# Tuning a minibinder against a Gemella FeS cluster biogenesis protein

The target is an FeS cluster biogenesis domain-containing protein from Gemella, or possibly one domain of it. Its site combines a helical patch of tyrosines and methionines with neighbouring strands and aspartate-bearing loops.

Target sequence: MKFTFTDSAIEYILKQINKFDEITYDIIIDYADGNSPYNENISGCHCQVYDKYRVLIVSKNDVNIKWSKYDKQVESNLGSVYFPSYYDMMFDKNNVFDYKDFTLNLKSEAGIIADQVQLIIKL

Starting minibinder, 83 residues: SIPKEIYNLLLDLGTGKKTKYEVMKEFKELLKKKGMSSEESFKKFKELMDEVLKERAKGDPQKTRNAVRIMAVKMYEFLEENN

The binder's first and fourth helices meet the target patch from Tyr86 to Met90, and the fourth also reaches the strand carrying target Ile112 and Ile113. All structures and effects on binding here are computed, not measured. Each candidate is made from the current lead, initially the starting design, and compared with it.

## Y7M and V73W

Binder Tyr7 rests against target Met89, and Val73 sits among target Tyr31, Tyr87 and Met90. Together, Y7M and V73W are predicted to destabilize the complex. The candidate has no reliable placement on the target. Tryptophan may be too large for the valine's space, though the loss of the tyrosine could also matter.

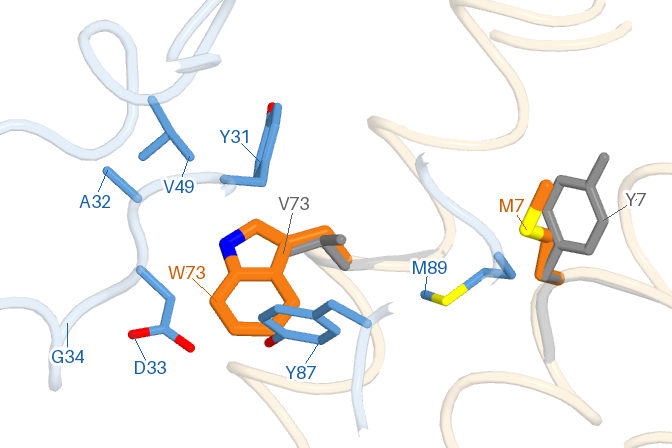
V73W and Y7M are laid onto the lead's pose near target Tyr31, Tyr87 and Met89, with old side chains gray, new ones orange and target residues blue. The close-ups each come from a single predicted structure, whose polar contacts are dashed; the discussion ignores those that don't recur across predictions.

## P3W and E81Q

Binder Pro3 touches target Tyr86 and Tyr87, while Glu81 has no regular partner. With P3W and E81Q, the candidate is a weaker predicted binder. Its docking is uncertain, but Pro3 is the interface residue of the pair, so I suspect the bulky indole fits poorly.

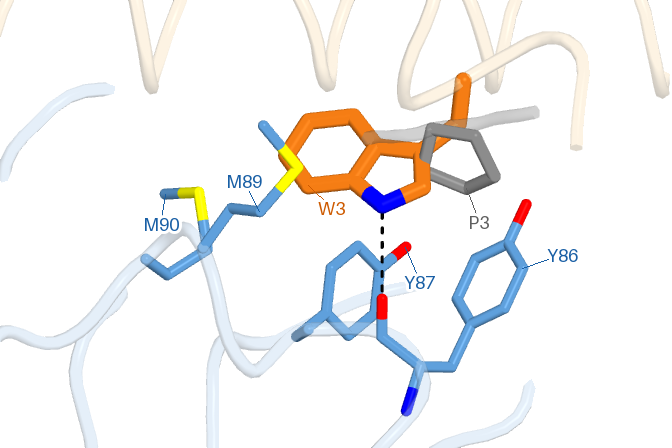
P3W is shown beside target Tyr86, Tyr87, Met89 and Met90.

## R69P and Y76T

Binder Arg69 hydrogen-bonds to the target's Met89 backbone, lies against Met90 and forms a salt bridge with Asp92. Binder Tyr76 contacts and hydrogen-bonds to target Tyr86. Should R69P and Y76T be made, recognition is expected to deteriorate. No dependable pose emerges. Proline cannot replace arginine's polar bonds and may distort the helix, while threonine lacks tyrosine's reach.

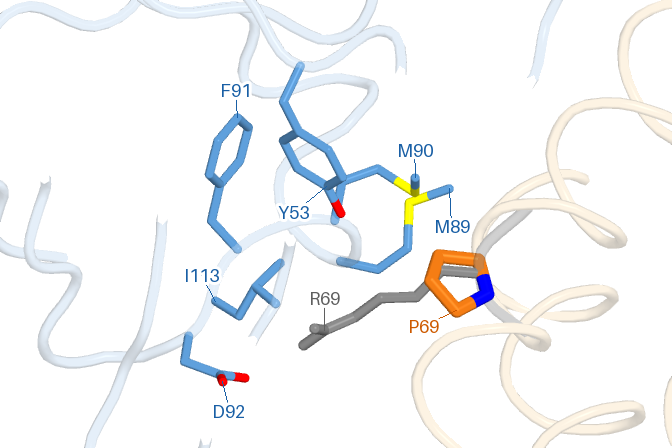
R69P is overlaid on the lead's pose near target Met89, Met90 and Asp92.

## Y7A and E77K

Y7A removes the ring that meets target Met89, and E77K reverses a negative charge close to target Asp33. The pair destabilizes the modelled complex, leaving its geometry unresolved. Lysine looks sensible beside an aspartate, but any benefit may be outweighed by lost packing, or the lysine may itself be unwelcome.

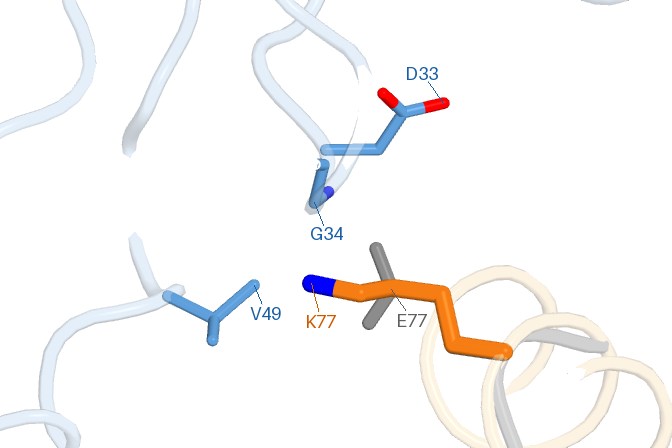
E77K is superimposed on the lead's pose beside target Asp33, Gly34 and Val49.

## Q62V and R69H

Q62V changes a residue lying against target Ala110 and Gly111, and R69H replaces the arginine that bridges to target Asp92. This candidate is predicted to bind more weakly, and it cannot be placed with confidence. Histidine is shorter and mostly neutral, so it probably cannot maintain the salt bridge.

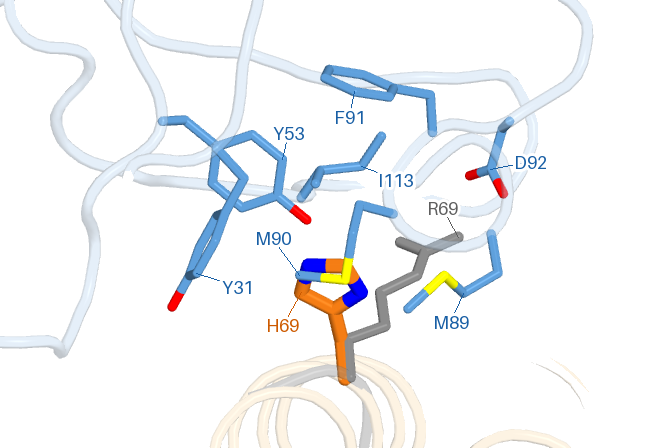
R69H is laid onto the lead's pose near target Met89, Met90 and Asp92.

## R65H and Y76V

Binder Arg65 only grazes target Ala110, whereas Tyr76 engages target Tyr86. With R65H and Y76V, predicted recognition deteriorates. There is no trustworthy pose to inspect, but losing the aromatic contact seems the likelier cost, and valine is also a poor helix former.

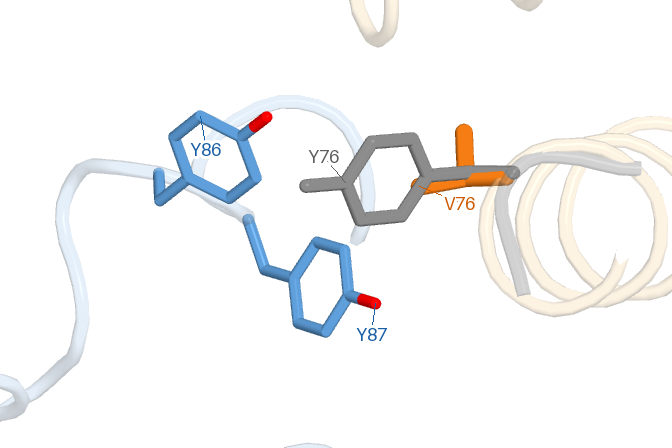
Y76V is overlaid on the lead's pose beside target Tyr86 and Tyr87.

## K4W and E80L

Binder Lys4 brushes target Asp88 and Met89, and Glu80 makes no lasting contact. K4W and E80L are predicted to stabilize the complex greatly, and this candidate becomes the current lead.

Trp4 now lies against target Asp88 and Met89, and Leu80 meets target Tyr86. Nearby, binder Ile70 takes up target Tyr31, Val73 trades that ring for target Tyr86, and Arg69 gains packing with target Met89, although Pro3 leaves target Tyr87. The new side chains plausibly bury more of the nonpolar patch from either side, but their contributions cannot be separated.

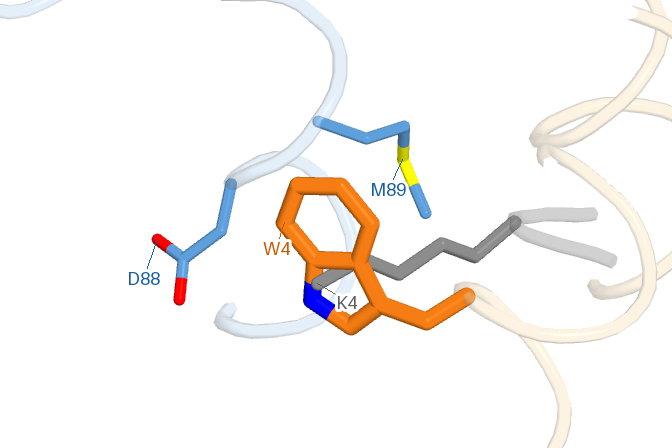
K4W is shown with target Asp88 and Met89.

## W4K, S37E and R65K

In the current lead, Trp4 covers target Asp88 and Met89, loop residue Ser37 has no target partner, and Arg65 pairs with target Asp92. W4K, S37E and R65K give a weaker predicted binder. The pose shifts, with Lys4 forming a salt bridge to target Asp88 and Lys65 keeping the one to Asp92. An exposed ion pair may be poor compensation for the indole's broad surface.

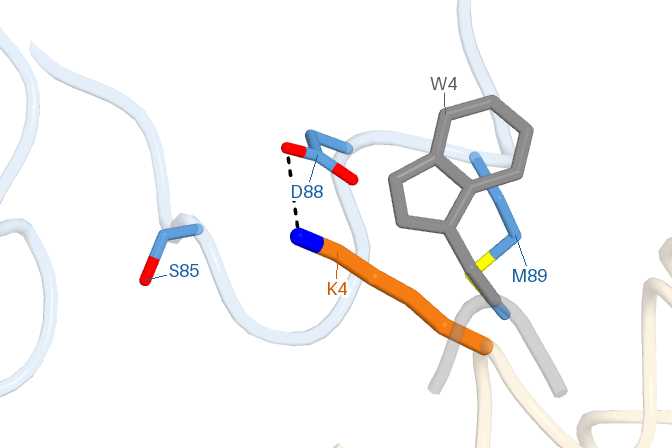
W4K is shown near target Ser85, Asp88 and Met89.

## Q62H and R69L

Binder Gln62 now touches target Gly111 and hydrogen-bonds to the Ile112 backbone. Binder Arg69 engages target Asp92 and the backbone of Met89 and Met90. Should Q62H and R69L be made, recognition is expected to deteriorate sharply. No reliable arrangement results. Leucine offers hydrocarbon without charge or side-chain hydrogen bonds, which suggests that packing alone is insufficient here.

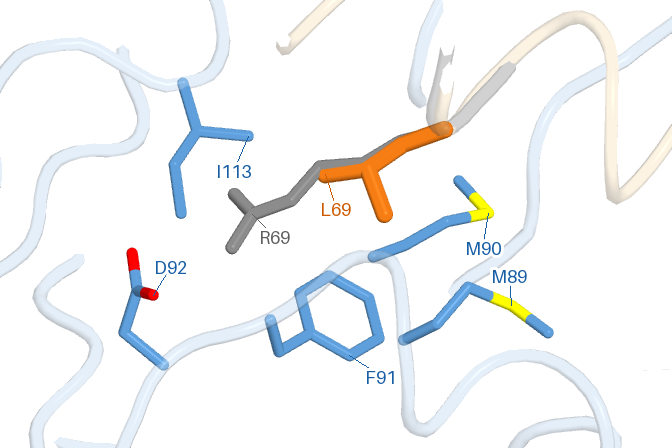
R69L is superimposed on the lead's pose near target Met89, Met90 and Asp92.

## K74V and E77I

Binder Lys74 forms a salt bridge with target Asp51. Binder Glu77, though close to target Asp33, touches and hydrogen-bonds to target Tyr86. K74V and E77I strongly destabilize the modelled complex. Val74 finds target Tyr31, and Ile77 contacts target Asp33 and Tyr86, but this packing apparently fails to repay the lost polar interactions.

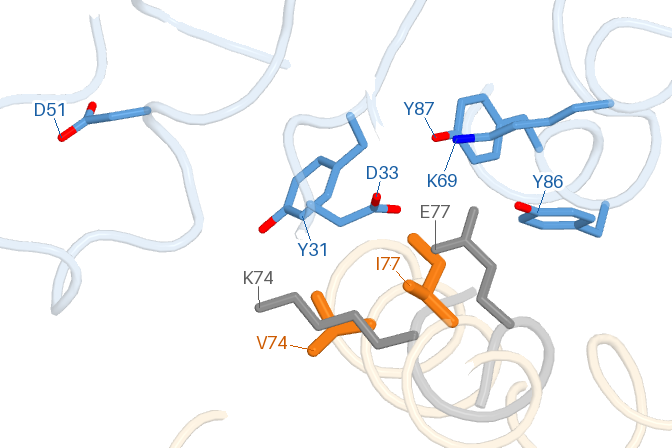
E77I and K74V are shown with target Tyr31, Asp33, Asp51 and Tyr86.

## K46D, E47S and R65K

Lys46 and Glu47, on the binder's third helix, have no persistent target contacts, while Arg65 pairs with target Asp92. With K46D, E47S and R65K, the candidate is a stronger predicted binder and becomes the current lead. Asp46 and Ser47 stay off the interface, Lys65 only skims target Asp92, and Gln62 loses its hydrogen bond to target Ile112. These contacts do not explain the gain.

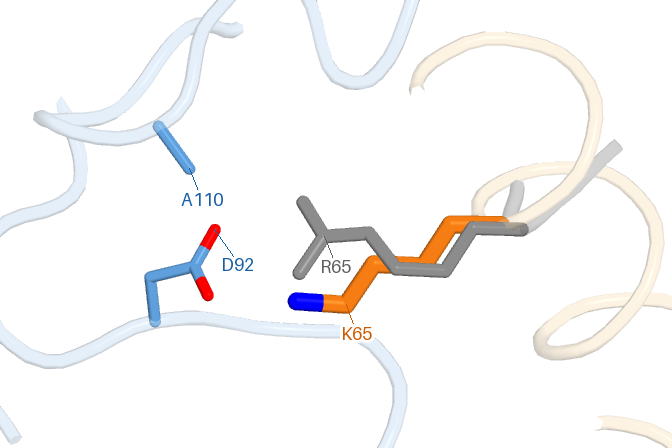
R65K is shown near target Asp92 and Ala110.

## Y7V and V73F

Binder Tyr7 still meets target Met89, and Val73 nestles among target Tyr86, Tyr87 and Met90. With Y7V and V73F, predicted recognition deteriorates greatly, and the placement becomes uncertain. As with the earlier tryptophan, a ring at binder position 73 may crowd the interface, but both candidates also lose Tyr7.

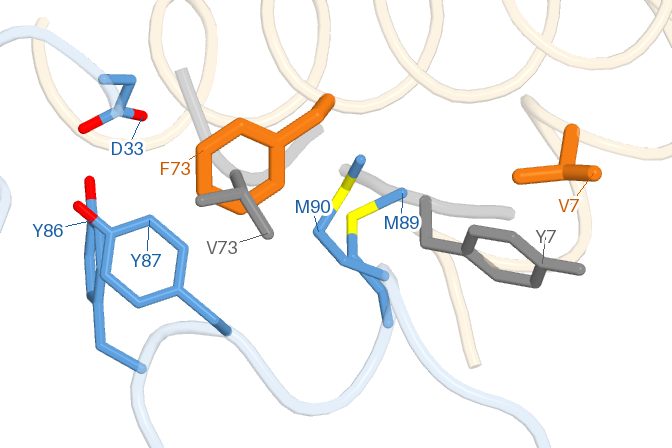
V73F and Y7V are shown with target Tyr86, Tyr87, Met89 and Met90.

## I70V and L80R

Binder Ile70 lies against target Tyr31 and Tyr53, while Leu80 now has only slight contact with target Tyr86. I70V and L80R are predicted to destabilize the complex severely. The binder shifts, Val70 meets target Val49 instead of the tyrosines, and Arg80 pairs with target Asp33. Binder Arg69 also loses its bond to the target's Met90 backbone. Either the smaller side chain or the new ion pair could draw the helix out of position.

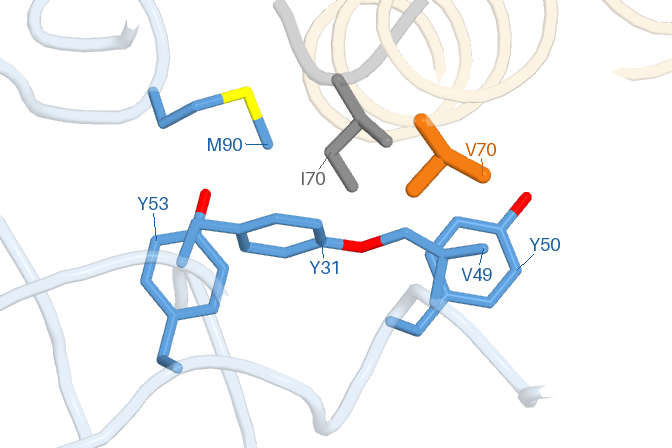
I70V is shown among target Tyr31, Val49 and Tyr53.

## I2L and S37D

Neither Ile2, in the binder's first helix, nor loop residue Ser37 consistently touches the target. I2L and S37D give a stronger predicted binder, which becomes the current lead. The new residues also stay clear of the target, so the contacts offer no explanation. An effect within the binder itself is possible.

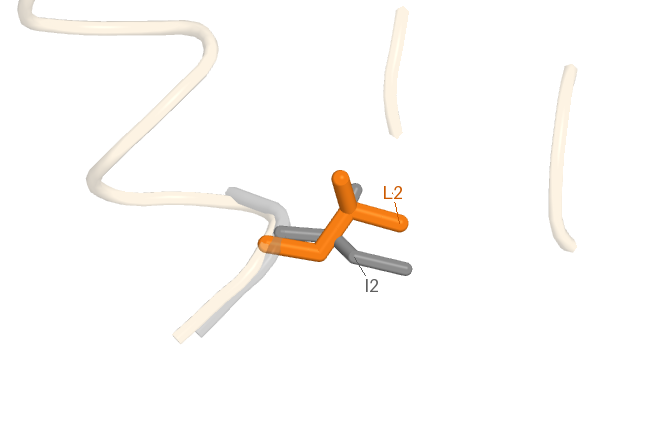
I2L is shown with no target residue close enough to draw.

## Y7W, R69K and Y76G

Binder Tyr7 contacts target Met89, Arg69 holds target Met89, Met90 and Asp92, and Tyr76 leans on target Tyr86. Should Y7W, R69K and Y76G be made, recognition is expected to deteriorate badly. The docking is unresolved. Glycine removes a ring and may loosen the helix, while lysine lacks arginine's spread of hydrogen-bond donors, so the blame could be shared.

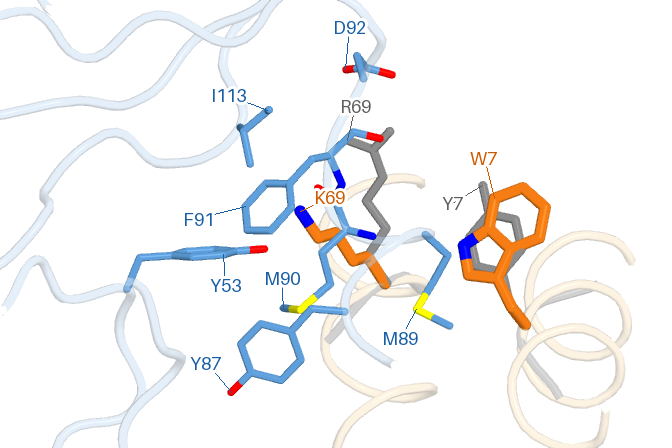
R69K and Y7W are laid onto the lead's pose near target Met89, Met90 and Asp92.

## W4Y and E77L

Binder Trp4 covers target Asp88 and Met89, and Glu77 hydrogen-bonds to target Tyr86. W4Y and E77L greatly destabilize the predicted complex. Tyr4 keeps the same partners, and Leu77 still touches target Tyr86 but cannot hydrogen-bond to it. Binder Leu80 loses that tyrosine, and Arg69 loses its bond to the target's Met90 backbone. Glutamate's hydrogen bond may be worth more than relief from charge repulsion.

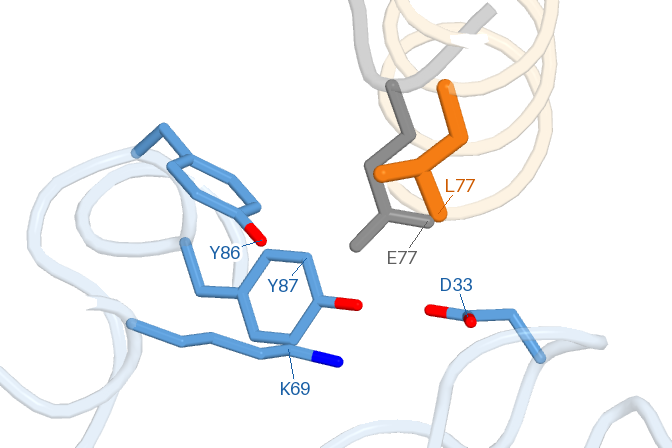
E77L is shown beside target Asp33, Lys69, Tyr86 and Tyr87.

## Q62R and E77K

Binder Gln62 now just brushes target Ala110 through Ile112, and Glu77 bonds to target Tyr86 near Asp33. With Q62R and E77K, the candidate is a far weaker predicted binder. Arg62 remains peripheral. Lys77 gains a salt bridge to target Asp33, but loses Tyr86 and approaches the target's own Lys69. Reversing the charge seems to exchange one repulsion for another while sacrificing a hydrogen bond.

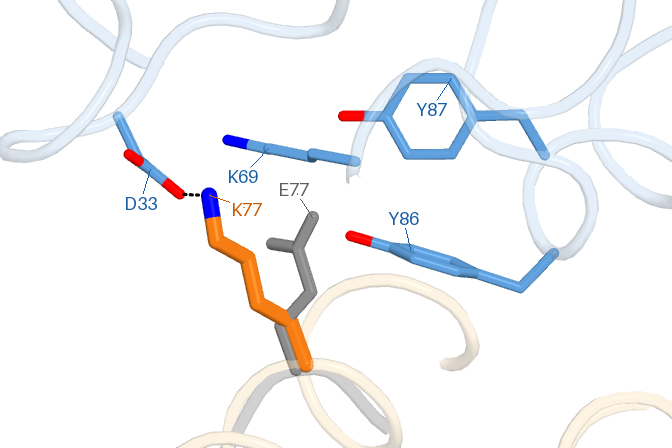
E77K is shown with target Asp33, Lys69, Tyr86 and Tyr87.

## W4E, K65R and R69K

Binder Trp4 rests on target Asp88 and Met89, Lys65 skims target Asp92, and Arg69 bonds to that aspartate and the nearby backbone. With W4E, K65R and R69K, modelled recognition deteriorates steeply. Glu4 hardly reaches target Met89, and Arg65 has no stable partner. Binder Lys69 retains the methionine packing but none of arginine's polar bonds, and Asn66 loses target Ile113. Losses on both helices probably add up.

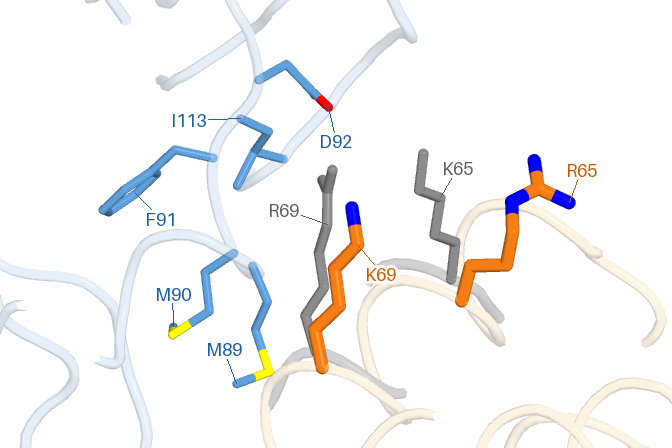
R69K and K65R are shown near target Met89, Met90, Asp92 and Ile113.

## R69L and I70E

R69L removes the arginine bonded to target Met89, Met90 and Asp92, and I70E replaces the isoleucine against target Tyr31 and Tyr53. The edits are predicted to destabilize the complex greatly, and no credible pose remains. Losing the polar anchor while putting a carboxylate against aromatic rings is the likely problem.

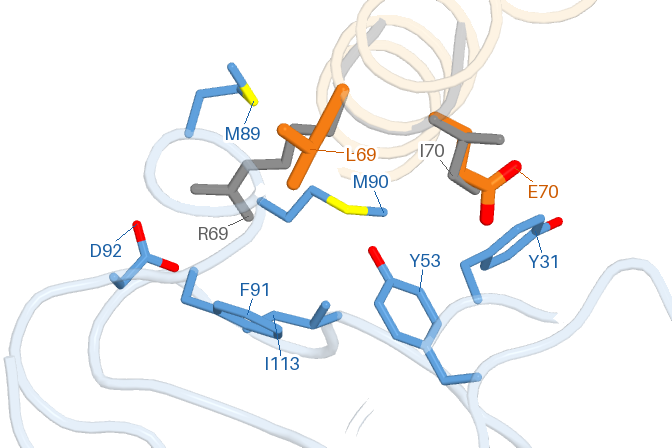
R69L and I70E are overlaid on the lead's pose near target Tyr31, Tyr53, Met90 and Asp92.

## What the target wants from a binder

The best design carries I2L, K4W, S37D, K46D, E47S, R65K and E80L, and is predicted to bind far better than the start.

Final sequence: SLPWEIYNLLLDLGTGKKTKYEVMKEFKELLKKKGMDSEESFKKFDSLMDEVLKERAKGDPQKTKNAVRIMAVKMYEFLLENN

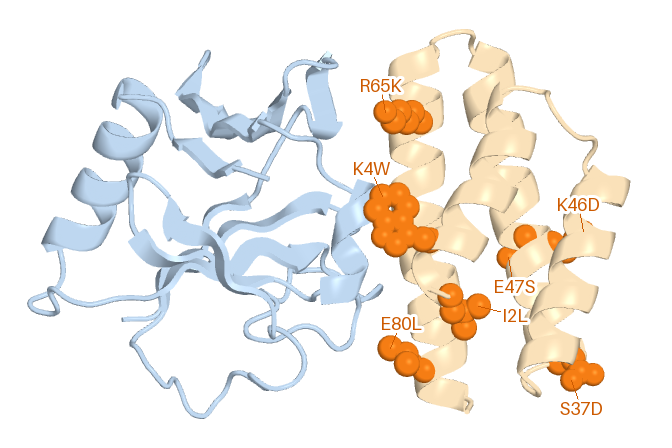
The final complex has the target in pale blue and the binder in pale orange, with side chains that differ from the start as orange spheres.

The predictions favor broad nonpolar coverage of the target's helical patch. Binder Trp4 and Tyr7 cover target Met89, while binder Pro3, Tyr76 and Leu80 gather around target Tyr86. Aliphatic side chains suit the centre, with a compact Val73 against the patch and Ile70 against target Tyr31 and Tyr53.

They also favor specific polar contacts from the fourth helix. Binder Arg69 joins the target's Met89 and Met90 backbone to Asp92, and every candidate replacing it fares worse, even with lysine. Binder Asn66 bonds to the backbone of target Ile112 and Ile113, Lys74 pairs with target Asp51, and Glu77 bonds to target Tyr86 despite the nearby Asp33.

On the binder, the predictions argue against large rings at 3 or 73, giving up the rings at 4, 7 or 76, shrinking or charging 70, and making 77 hydrophobic or positive. Because the edits come in groups, these preferences are inferences. A new salt bridge does not by itself signal better predicted binding, particularly when it costs aromatic packing or an existing hydrogen bond.